Biochemist: We have an antibody Fv against a BED-type domain-containing protein from an unclassified Rotaria, with residues numbered sequentially along each chain.

The target sequence is: MNQFKAETIKHCLLFEKSQYQIRKNEHPTTAKWWRAFGYPAQLNDNKEFQRIEGFISCYKCKNTQIYNKLSGTKRYKEHADKCFPILNITATISSSSTTTSSPSSTTSS

The starting design is: VH: QVQLVQSGAEVKKPGSSVKVSCKASGGSFRDYLASWVRQAPGQGLEWMGRIYILLDLPNYAQKFQGRVTITADKSTSTAYMELSSLRSEDTAVYYCARLIASEVGGNYYAYIDVWGQGTAVTVSS VL: DIQMTQSPSSLSASVGDRVTITCRASQSVEKELSWYQQKPGKAPKLLIYAASTLQSGVPSRFSGSGSGTDFTLTITSLQPEDFATYYCQQNWSTPVTFGQGTKVEIK

Co-folded model of the target and the binder:
């Protein structure tokens, strides 16, 4: 939307936490960087958090980036590695270990 | 070492306006929120509002909505707070403050790390 | 709006005493809670942020604890320079709100 930009959403997630929170993607692809990012959401008049379309946000530092299905993912992977190095989220992770984040992807082959 | 230096004390008549300046030095002006907090004599601290300088986006406490205007001039690294339709109960010390967020234990938390010296505003007939 | 209630409103203490000040929020602020010290005629000064993180340069006799709605500031051995007014503040929700303050006076 015209009133939402990535930096505005990051600001709101950091400084207006009662009104802006991050919600887990319940239908992630196999991409492991989804462990580091979710959908920014705004509290609506019904006291329910409604997704702000077109963005993803880092759970830790609230870094917010434009996202759609056609987006390249290199920046997401690089950010995930910086913010969550213990999870080893980069494309080089192919082990069956899924111990630290959401269970949306339980194992790999 | 960020410092916030405010404009000097003012004496005003009821019905007039006051504009207090707050000049930042020693850090990036654009990367924080400038907050305004006042304190009436013998009273506690009262938040008036803030501005997210990067996006020129103010947020005002409902009590002051319609009377307060908070702005920033990036070229001079100065934030401003203007309060109109002054009343005697607006007599207070007005503080500017820097609001930032820092990582603690894997999360980011907001806090005021630097305060200006305060500007005494007296409203009297 | 989130109301912040400090207790007590004032107290008298001697140098060396252990002082405890509480702050209660009307709804959860998680750990978005800061403590400030203010001496007469001076601007407030940050002591603690994120409920329990000590600001650089603040003596270790100051400590903070709590999460959600109940928070505590403790001074383990009161010094002459600690006689001041203390405020808690939440940054969870706008409008930002402060406790009413706790004045710590020399006995």
């Amino acid at each position: 939307m015209n009133q939402f930009k990535a930096e505005t959403i990051k600001h709101c997630l950091l400084f207006e936490k009662s009104q802006y929170q991050i919600r887990k993607n319940e239908h992630p692809t196999t991409a492991k960087w989804w462990r580091a990012f979710g959908y920014p959401a705004q509290l609506n008049d019904n006291k329910e958090f409604q997704r702000i379309e077109g963005f993803i946000s880092c759970y830790k530092c609230k870094n917010t980036q434009i996202y759609n299905k056609l987006s390249g993912t290199k920046r997401y992977k690089e950010h995930a590695d910086k913010c969550f190095p213990i999870l080893n989220i980069t494309a080089t992770i192919s082990s069956s270990s899924t111990t630290t984040s959401s269970p949306s992807s339980t194992t790999s082959s | 070492q960020v410092q916030l230096v405010q404009s000097g004390a003012e004496v005003k008549k009821p019905g007039s306006s006051v504009k207090v300046s707050c000049k930042a030095s020693g850090g990036s002006f654009r990367d924080y929120l400038a907050s305004w907090v006042r304190q009436a004599p013998g009273q506690g601290l009262e938040w008036m509002g803030r501005i997210y300088i990067l996006l020129d986006l103010p947020n005002y406490a409902q009590k002051f909505q319609g009377r307060v205007t908070i702005t920033a001039d990036k070229s001079t690294s100065t934030a401003y707070m203007e309060l109109s339709s002054l009343r005697s109960e607006d007599t207070a010390v007005y503080y500017c403050a820097r609001l930032i967020a820092s990582e603690v234990g894997g999360n980011y938390y907001a806090y005021i790390d630097v305060w200006g010296q305060g500007t005494a505003v007296t409203v009297s007939s | 709006d989130i109301q912040m209630t400090q207790s007590p409103s004032s107290l008298s203490a001697s140098v060396g005493d252990r002082v405890t000040i509480t702050c209660r929020a009307s709804q959860s602020v998680e750990k978005e809670l800061s403590w400030y010290q203010q001496k007469p005629g001076k601007a407030p000064k940050l002591l603690i942020y994120a409920a329990s993180t000590l600001q650089s340069g603040v003596p270790s006799r100051f400590s903070g604890s709590g999460s959600g709605t109940d928070f505590t500031l403790t001074i383990t051995s009161l010094q002459p320079e600690d006689f001041a007014t203390y405020y808690c503040q939440q940054n969870w929700s706008t409008p930002v709100t402060f406790g009413q303050g706790t004045k710590v006076e020399i006995k």

How does it sit?

Structural biologist: All structures and binding effects here are computed, not measured, and may be mistaken. The heavy chain covers a target helix: its L33, L99, A101 and A110 surround target F15, while its L33 and Y52 meet target H11 and its L55 meets target T8. Heavy-chain R50 and N59 engage target E16, heavy-chain E103 pairs with target K60, and heavy-chain Y108 lies against target L14, K60 and C61. Light-chain E32, W92 and S93 hold the target loop at K17 and S18.

Biochemist: Does heavy-chain L54→V hurt binding?

Structural biologist: No, predicted binding is essentially unchanged. This CDR-H2 leucine only grazes target E7, and the shorter valine makes no lasting contact, so there seems little to lose. The starting design remains the parent, the best so far, on which each new design builds.

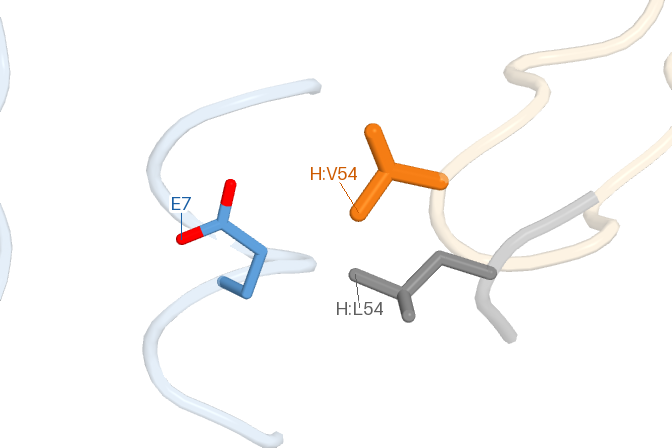
Heavy-chain L54→V beside target E7, with the old side chain gray, the new one orange and target residues blue. These views use one predicted model apiece and draw its polar contacts as dashes; a bond that most other predictions lack is treated as absent in the text.

Biochemist: Tell me what heavy-chain Y108→P and A110→T, with light-chain E32→D, do to affinity.

Structural biologist: They lower predicted affinity sharply, and no reliable pose emerges. In the parent, heavy-chain Y108 in CDR-H3 makes a backbone hydrogen bond to target K17 besides its packing, and proline constrains a backbone and lacks an amide hydrogen. Threonine adds bulk beside target F15, while aspartate shortens the reach toward target K17. Any of these could be responsible.

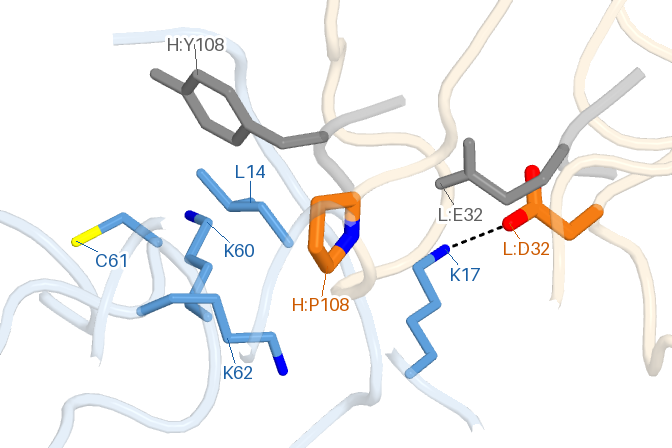
Heavy-chain Y108→P and light-chain E32→D, with target L14, K17, K60, C61 and K62.

Biochemist: Are heavy-chain Y52→F, L99→E and Y108→E tolerated without loss of affinity?

Structural biologist: No, much of the predicted affinity is lost, and the pose is uncertain. Phenylalanine keeps the ring that meets target H11, but the glutamates replace side chains that pack against target F15 and L14. Burying charge against those hydrophobic residues is plausibly costly, though the mutations can't be separated.

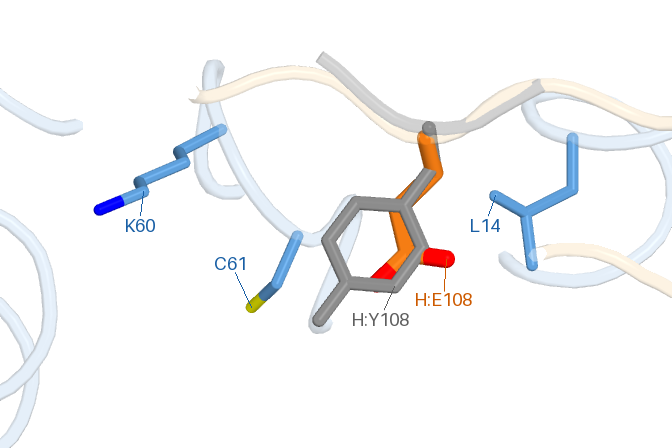
Heavy-chain Y108→E, with target L14, K60 and C61.

Biochemist: Is binding lost with heavy-chain R50→G and L54→D, plus light-chain S93→T?

Structural biologist: Yes, predicted binding declines, with no dependable pose. Glycine removes the arginine's salt bridge to target E16 and its hydrogen bond to the backbone of target F15. Aspartate puts a like charge near target E7, and threonine adds a methyl where serine hydrogen-bonds to target S18. The blame could be shared.

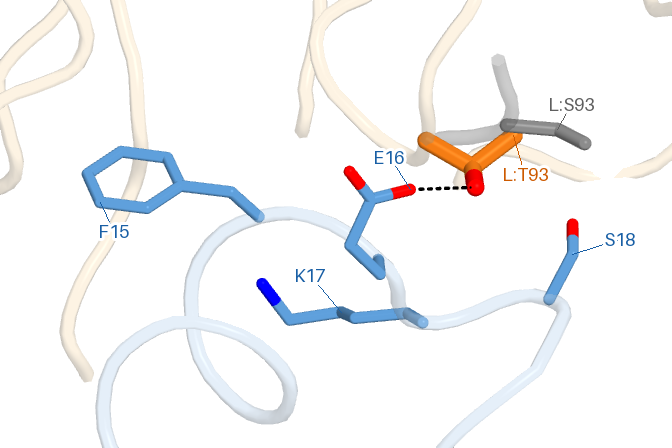
Light-chain S93→T, with target F15, E16, K17 and S18.

Biochemist: Does heavy-chain L54→W, with light-chain N91→G and S93→N, hurt binding?

Structural biologist: Yes, it's predicted to hurt. In the parent, heavy-chain L54 and light-chain N91 only brush target E7 and F15, respectively, and light-chain S93 bonds to target S18. Tryptophan might crowd the edge, or glycine loosen CDR-L3, but without a trustworthy pose the contacts can't tell us.

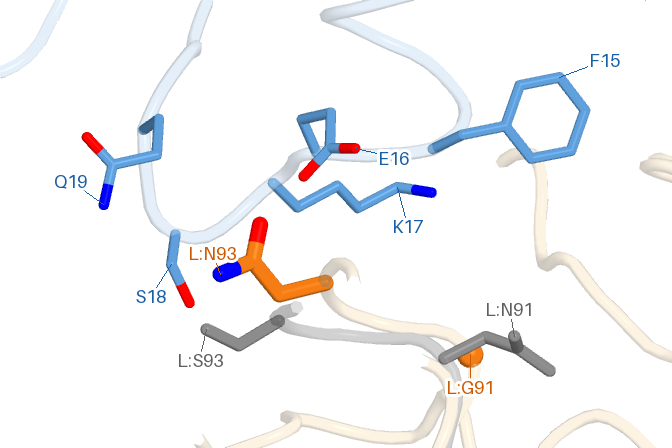
Light-chain S93→N and N91→G, with target F15 through Q19.

Biochemist: Tell me what heavy-chain L54→N does to affinity.

Structural biologist: It raises predicted affinity. Where leucine hardly reaches target E7, asparagine forms a hydrogen bond with it. An amide can donate to a carboxylate, which leucine and valine side chains cannot, and that probably explains the gain. This design becomes the parent.

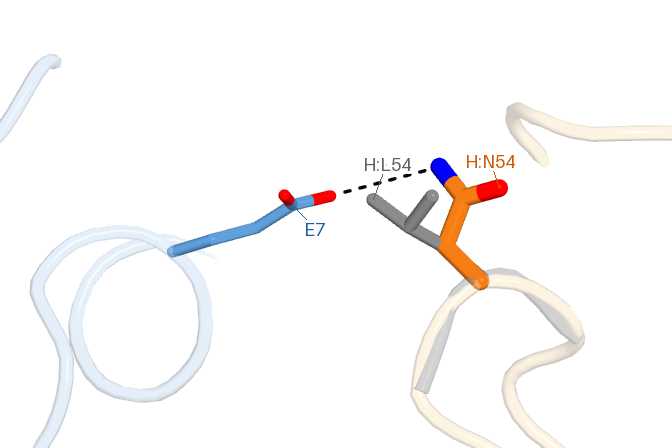
Heavy-chain L54→N beside target E7, with the old binder laid onto the new pose.

Biochemist: Is heavy-chain N107→E tolerated without loss of affinity?

Structural biologist: Yes, with predicted affinity about the same. This CDR-H3 asparagine just skims target K60, whereas glutamate forms salt bridges with target K17 and K62. Those bring no clear gain, perhaps because charged groups give up favorable contacts with water to pair. The parent keeps asparagine.

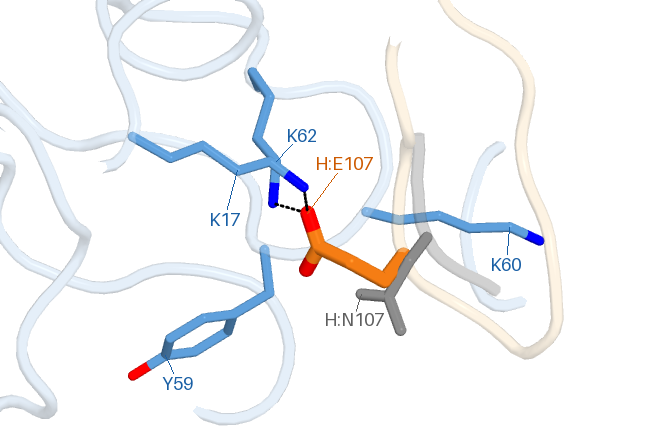
Heavy-chain N107→E, with target K17, Y59, K60 and K62.

Biochemist: Is binding lost with heavy-chain A110→F?

Structural biologist: Yes, predicted binding falls steeply, and the model finds no convincing pose. Alanine sits directly against target F15, so a phenyl ring probably has no room. Being hydrophobic apparently isn't enough here; the side chain must also fit.

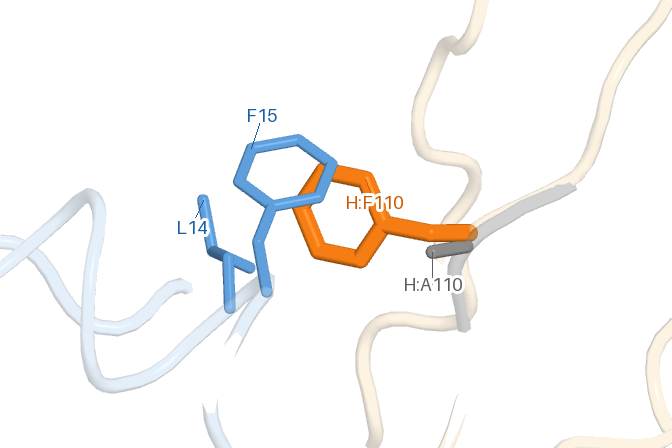
Heavy-chain A110→F laid onto the earlier design's pose, with target L14 and F15.

Biochemist: Does light-chain T94→I hurt binding?

Structural biologist: No, modelled binding hardly moves. The CDR-L3 threonine hydrogen-bonds to target E16 in this parent, while isoleucine simply rests against it. Target E16 also loses its salt bridge to heavy-chain R50 and its hydrogen bond to heavy-chain N59. Either the packing compensates or those polar links contribute little. The parent stays.

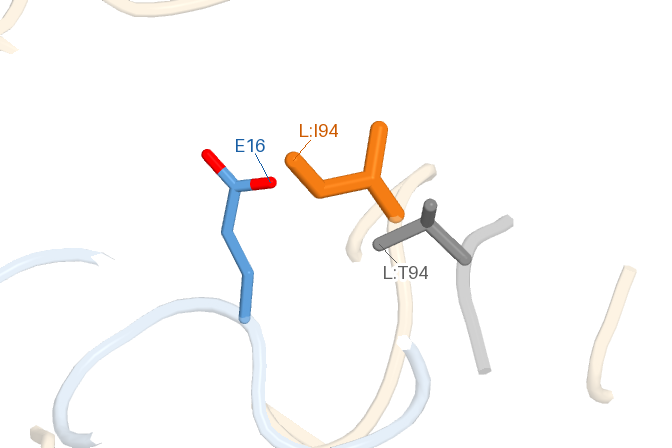
Light-chain T94→I beside target E16.

Biochemist: Tell me what heavy-chain N54→K and Y108→Q, with light-chain S93→A, do to affinity.

Structural biologist: They raise predicted affinity. Lysine lies along target E7 and replaces the hydrogen bond with a salt bridge. Glutamine keeps the backbone bond to target K17 and the packing on target L14 and C61, while meeting target K62 instead of K60. Alanine gives up the hydrogen bond to target S18. No single mutation can take the credit, but evidently neither the tyrosine ring nor the serine hydroxyl is indispensable. All three enter the new parent.

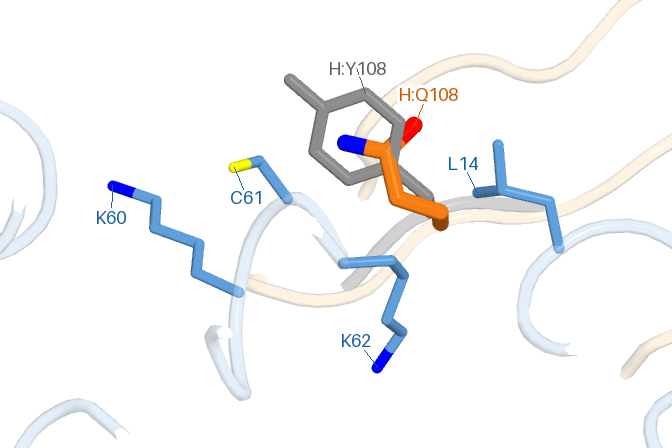
Heavy-chain Y108→Q, with target L14, K60, C61 and K62.

Biochemist: Are heavy-chain R50→I and E103→Q, with light-chain W92→D, tolerated without loss of affinity?

Structural biologist: No, predicted affinity drops heavily, and no pose is credible. Isoleucine can't replace arginine's hydrogen bond to the backbone of target F15, glutamine lacks the charge to pair with target K60, and aspartate removes the broad ring covering target K17 and S18. With separate parts of the interface changed together, I can't apportion the loss.

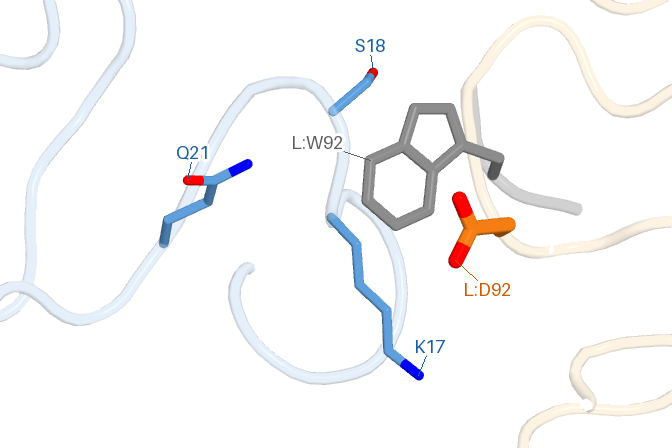
Light-chain W92→D, with target K17, S18 and Q21.

Biochemist: Is binding lost with heavy-chain L55→Q, N59→S and N107→E?

Structural biologist: No, it's predicted to be preserved. Glutamine keeps leucine's contact with target E7 but loses target T8, and serine gives up a marginal contact with target E16. Glutamate trades a hydrogen bond to target K62 for salt bridges with target K17 and K62. Small losses and gains may cancel, and the parent is unchanged.

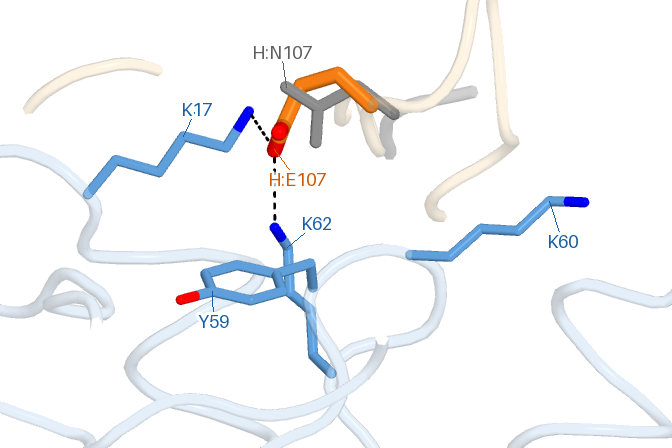
Heavy-chain N107→E, with target K17, Y59, K60 and K62.

Biochemist: Do heavy-chain L55→Y, L99→F and A101→V hurt binding?

Structural biologist: Yes, they hurt predicted binding badly. Tyrosine retains target E7 but loses target T8, and phenylalanine, though larger than leucine, scarcely meets target F15. Valine reaches target L14 as well as F15. Elsewhere, hydrogen bonds from heavy-chain Y52 to target E7 and heavy-chain N107 to target K62 disappear. The combined bulk may push a snug interface out of alignment.

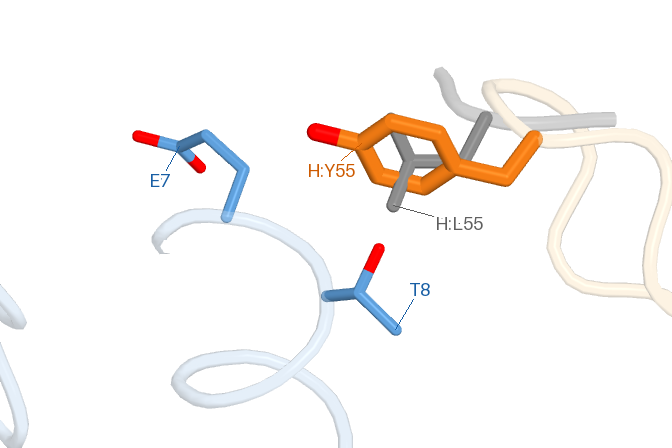
Heavy-chain L55→Y, with target E7 and T8.

Biochemist: Tell me what light-chain E32→Y does to affinity.

Structural biologist: It lowers predicted affinity greatly. The CDR-L1 glutamate both packs against target K17 and forms a salt bridge with it; tyrosine keeps only the packing. As this is the sole mutation, it suggests the charge pair matters, though the ring's bulk could contribute too.

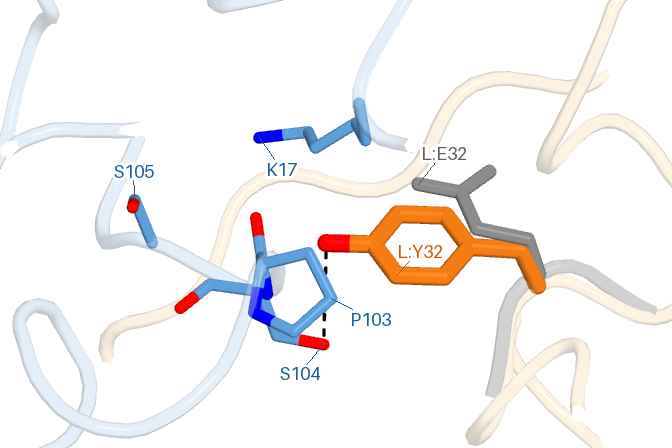
Light-chain E32→Y, with target K17 and P103 through S105, and the old binder laid onto the new pose.

Biochemist: Are heavy-chain R50→Y, L55→F and L99→V tolerated without loss of affinity?

Structural biologist: No, the predicted loss is large. Tyrosine hydrogen-bonds to target E16, but arginine's bond to the backbone of target F15 is gone. Phenylalanine loses target T8, while valine still touches target F15. Heavy-chain L33 also leaves target H11, and heavy-chain Y52 loses its bond to target E7, so the hold on the whole helix appears to loosen.

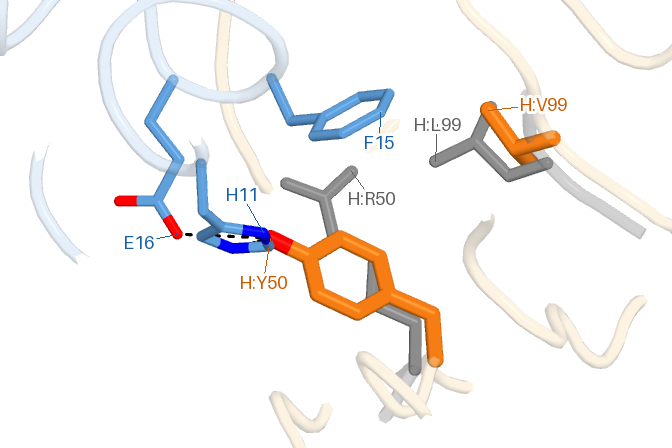
Heavy-chain R50→Y and L99→V, with target H11, F15 and E16.

Biochemist: Is binding lost with heavy-chain A34→I, P58→I and N107→E?

Structural biologist: No, predicted binding improves, making this the parent. Neither heavy-chain position 34 in CDR-H1 nor 58 in CDR-H2 has a lasting target contact, before or after. Glutamate again replaces a hydrogen bond with salt bridges to target K17 and K62, and heavy-chain L57 newly packs against target H11. The glutamate alone made little difference in an earlier parent, so the isoleucines may help by reshaping the loops, but their effect isn't isolated.

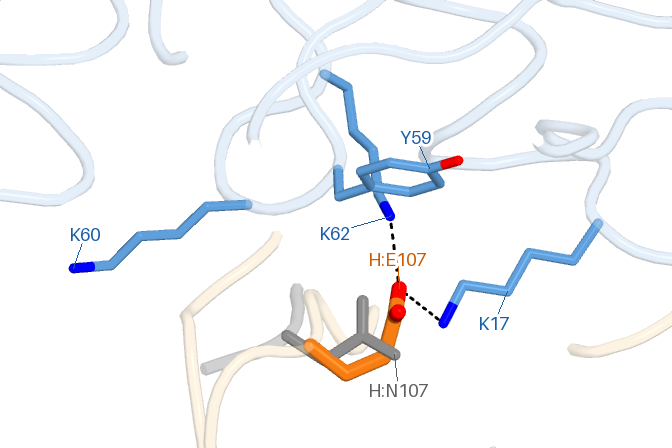
Heavy-chain N107→E, with target K17, Y59, K60 and K62.

Biochemist: Which design is best overall?

Structural biologist: That one, with far better predicted binding than the start and a confidently modelled interface. It carries heavy-chain A34→I, L54→K, P58→I, N107→E and Y108→Q, plus light-chain S93→A.

Its sequence is: VH: QVQLVQSGAEVKKPGSSVKVSCKASGGSFRDYLISWVRQAPGQGLEWMGRIYIKLDLINYAQKFQGRVTITADKSTSTAYMELSSLRSEDTAVYYCARLIASEVGGEQYAYIDVWGQGTAVTVSS VL: DIQMTQSPSSLSASVGDRVTITCRASQSVEKELSWYQQKPGKAPKLLIYAASTLQSGVPSRFSGSGSGTDFTLTITSLQPEDFATYYCQQNWATPVTFGQGTKVEIK

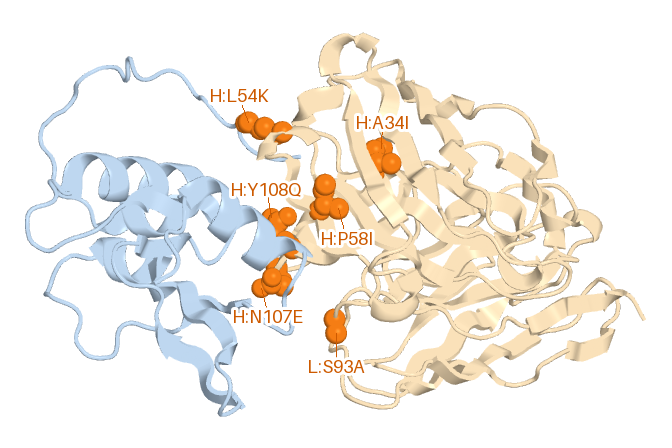
The whole final complex, with the target pale blue, the binder pale orange and side chains that differ from the start as orange spheres.

Biochemist: So what does this target want from a binder?

Structural biologist: The predictions favor a close hydrophobic fit around target F15 and H11, bordered by complementary charges. On the heavy chain, that means leucines at 33 and 99, small alanines at 101 and 110, and Y52 and L57 against target H11. Heavy-chain position 54 favors a donor for target E7, asparagine or lysine, and heavy-chain 108 accepts tyrosine or glutamine, both keeping the backbone bond to target K17.

They also favor light-chain E32 paired with target K17, and light-chain W92 over target K17 and S18. The best design retains heavy-chain R50 at the backbone of target F15 and heavy-chain E103 at target K60, though neither is changed alone. Extra salt bridges, like those of heavy-chain E107, don't guarantee a gain.

The clearest things to avoid are a large ring at heavy-chain 110 and tyrosine in place of the acid at light-chain 32. Less certainly, since the evidence comes from combined mutations, the predictions disfavor replacing heavy-chain R50, putting charge or extra bulk at heavy-chain 99, and using aromatics at heavy-chain 55.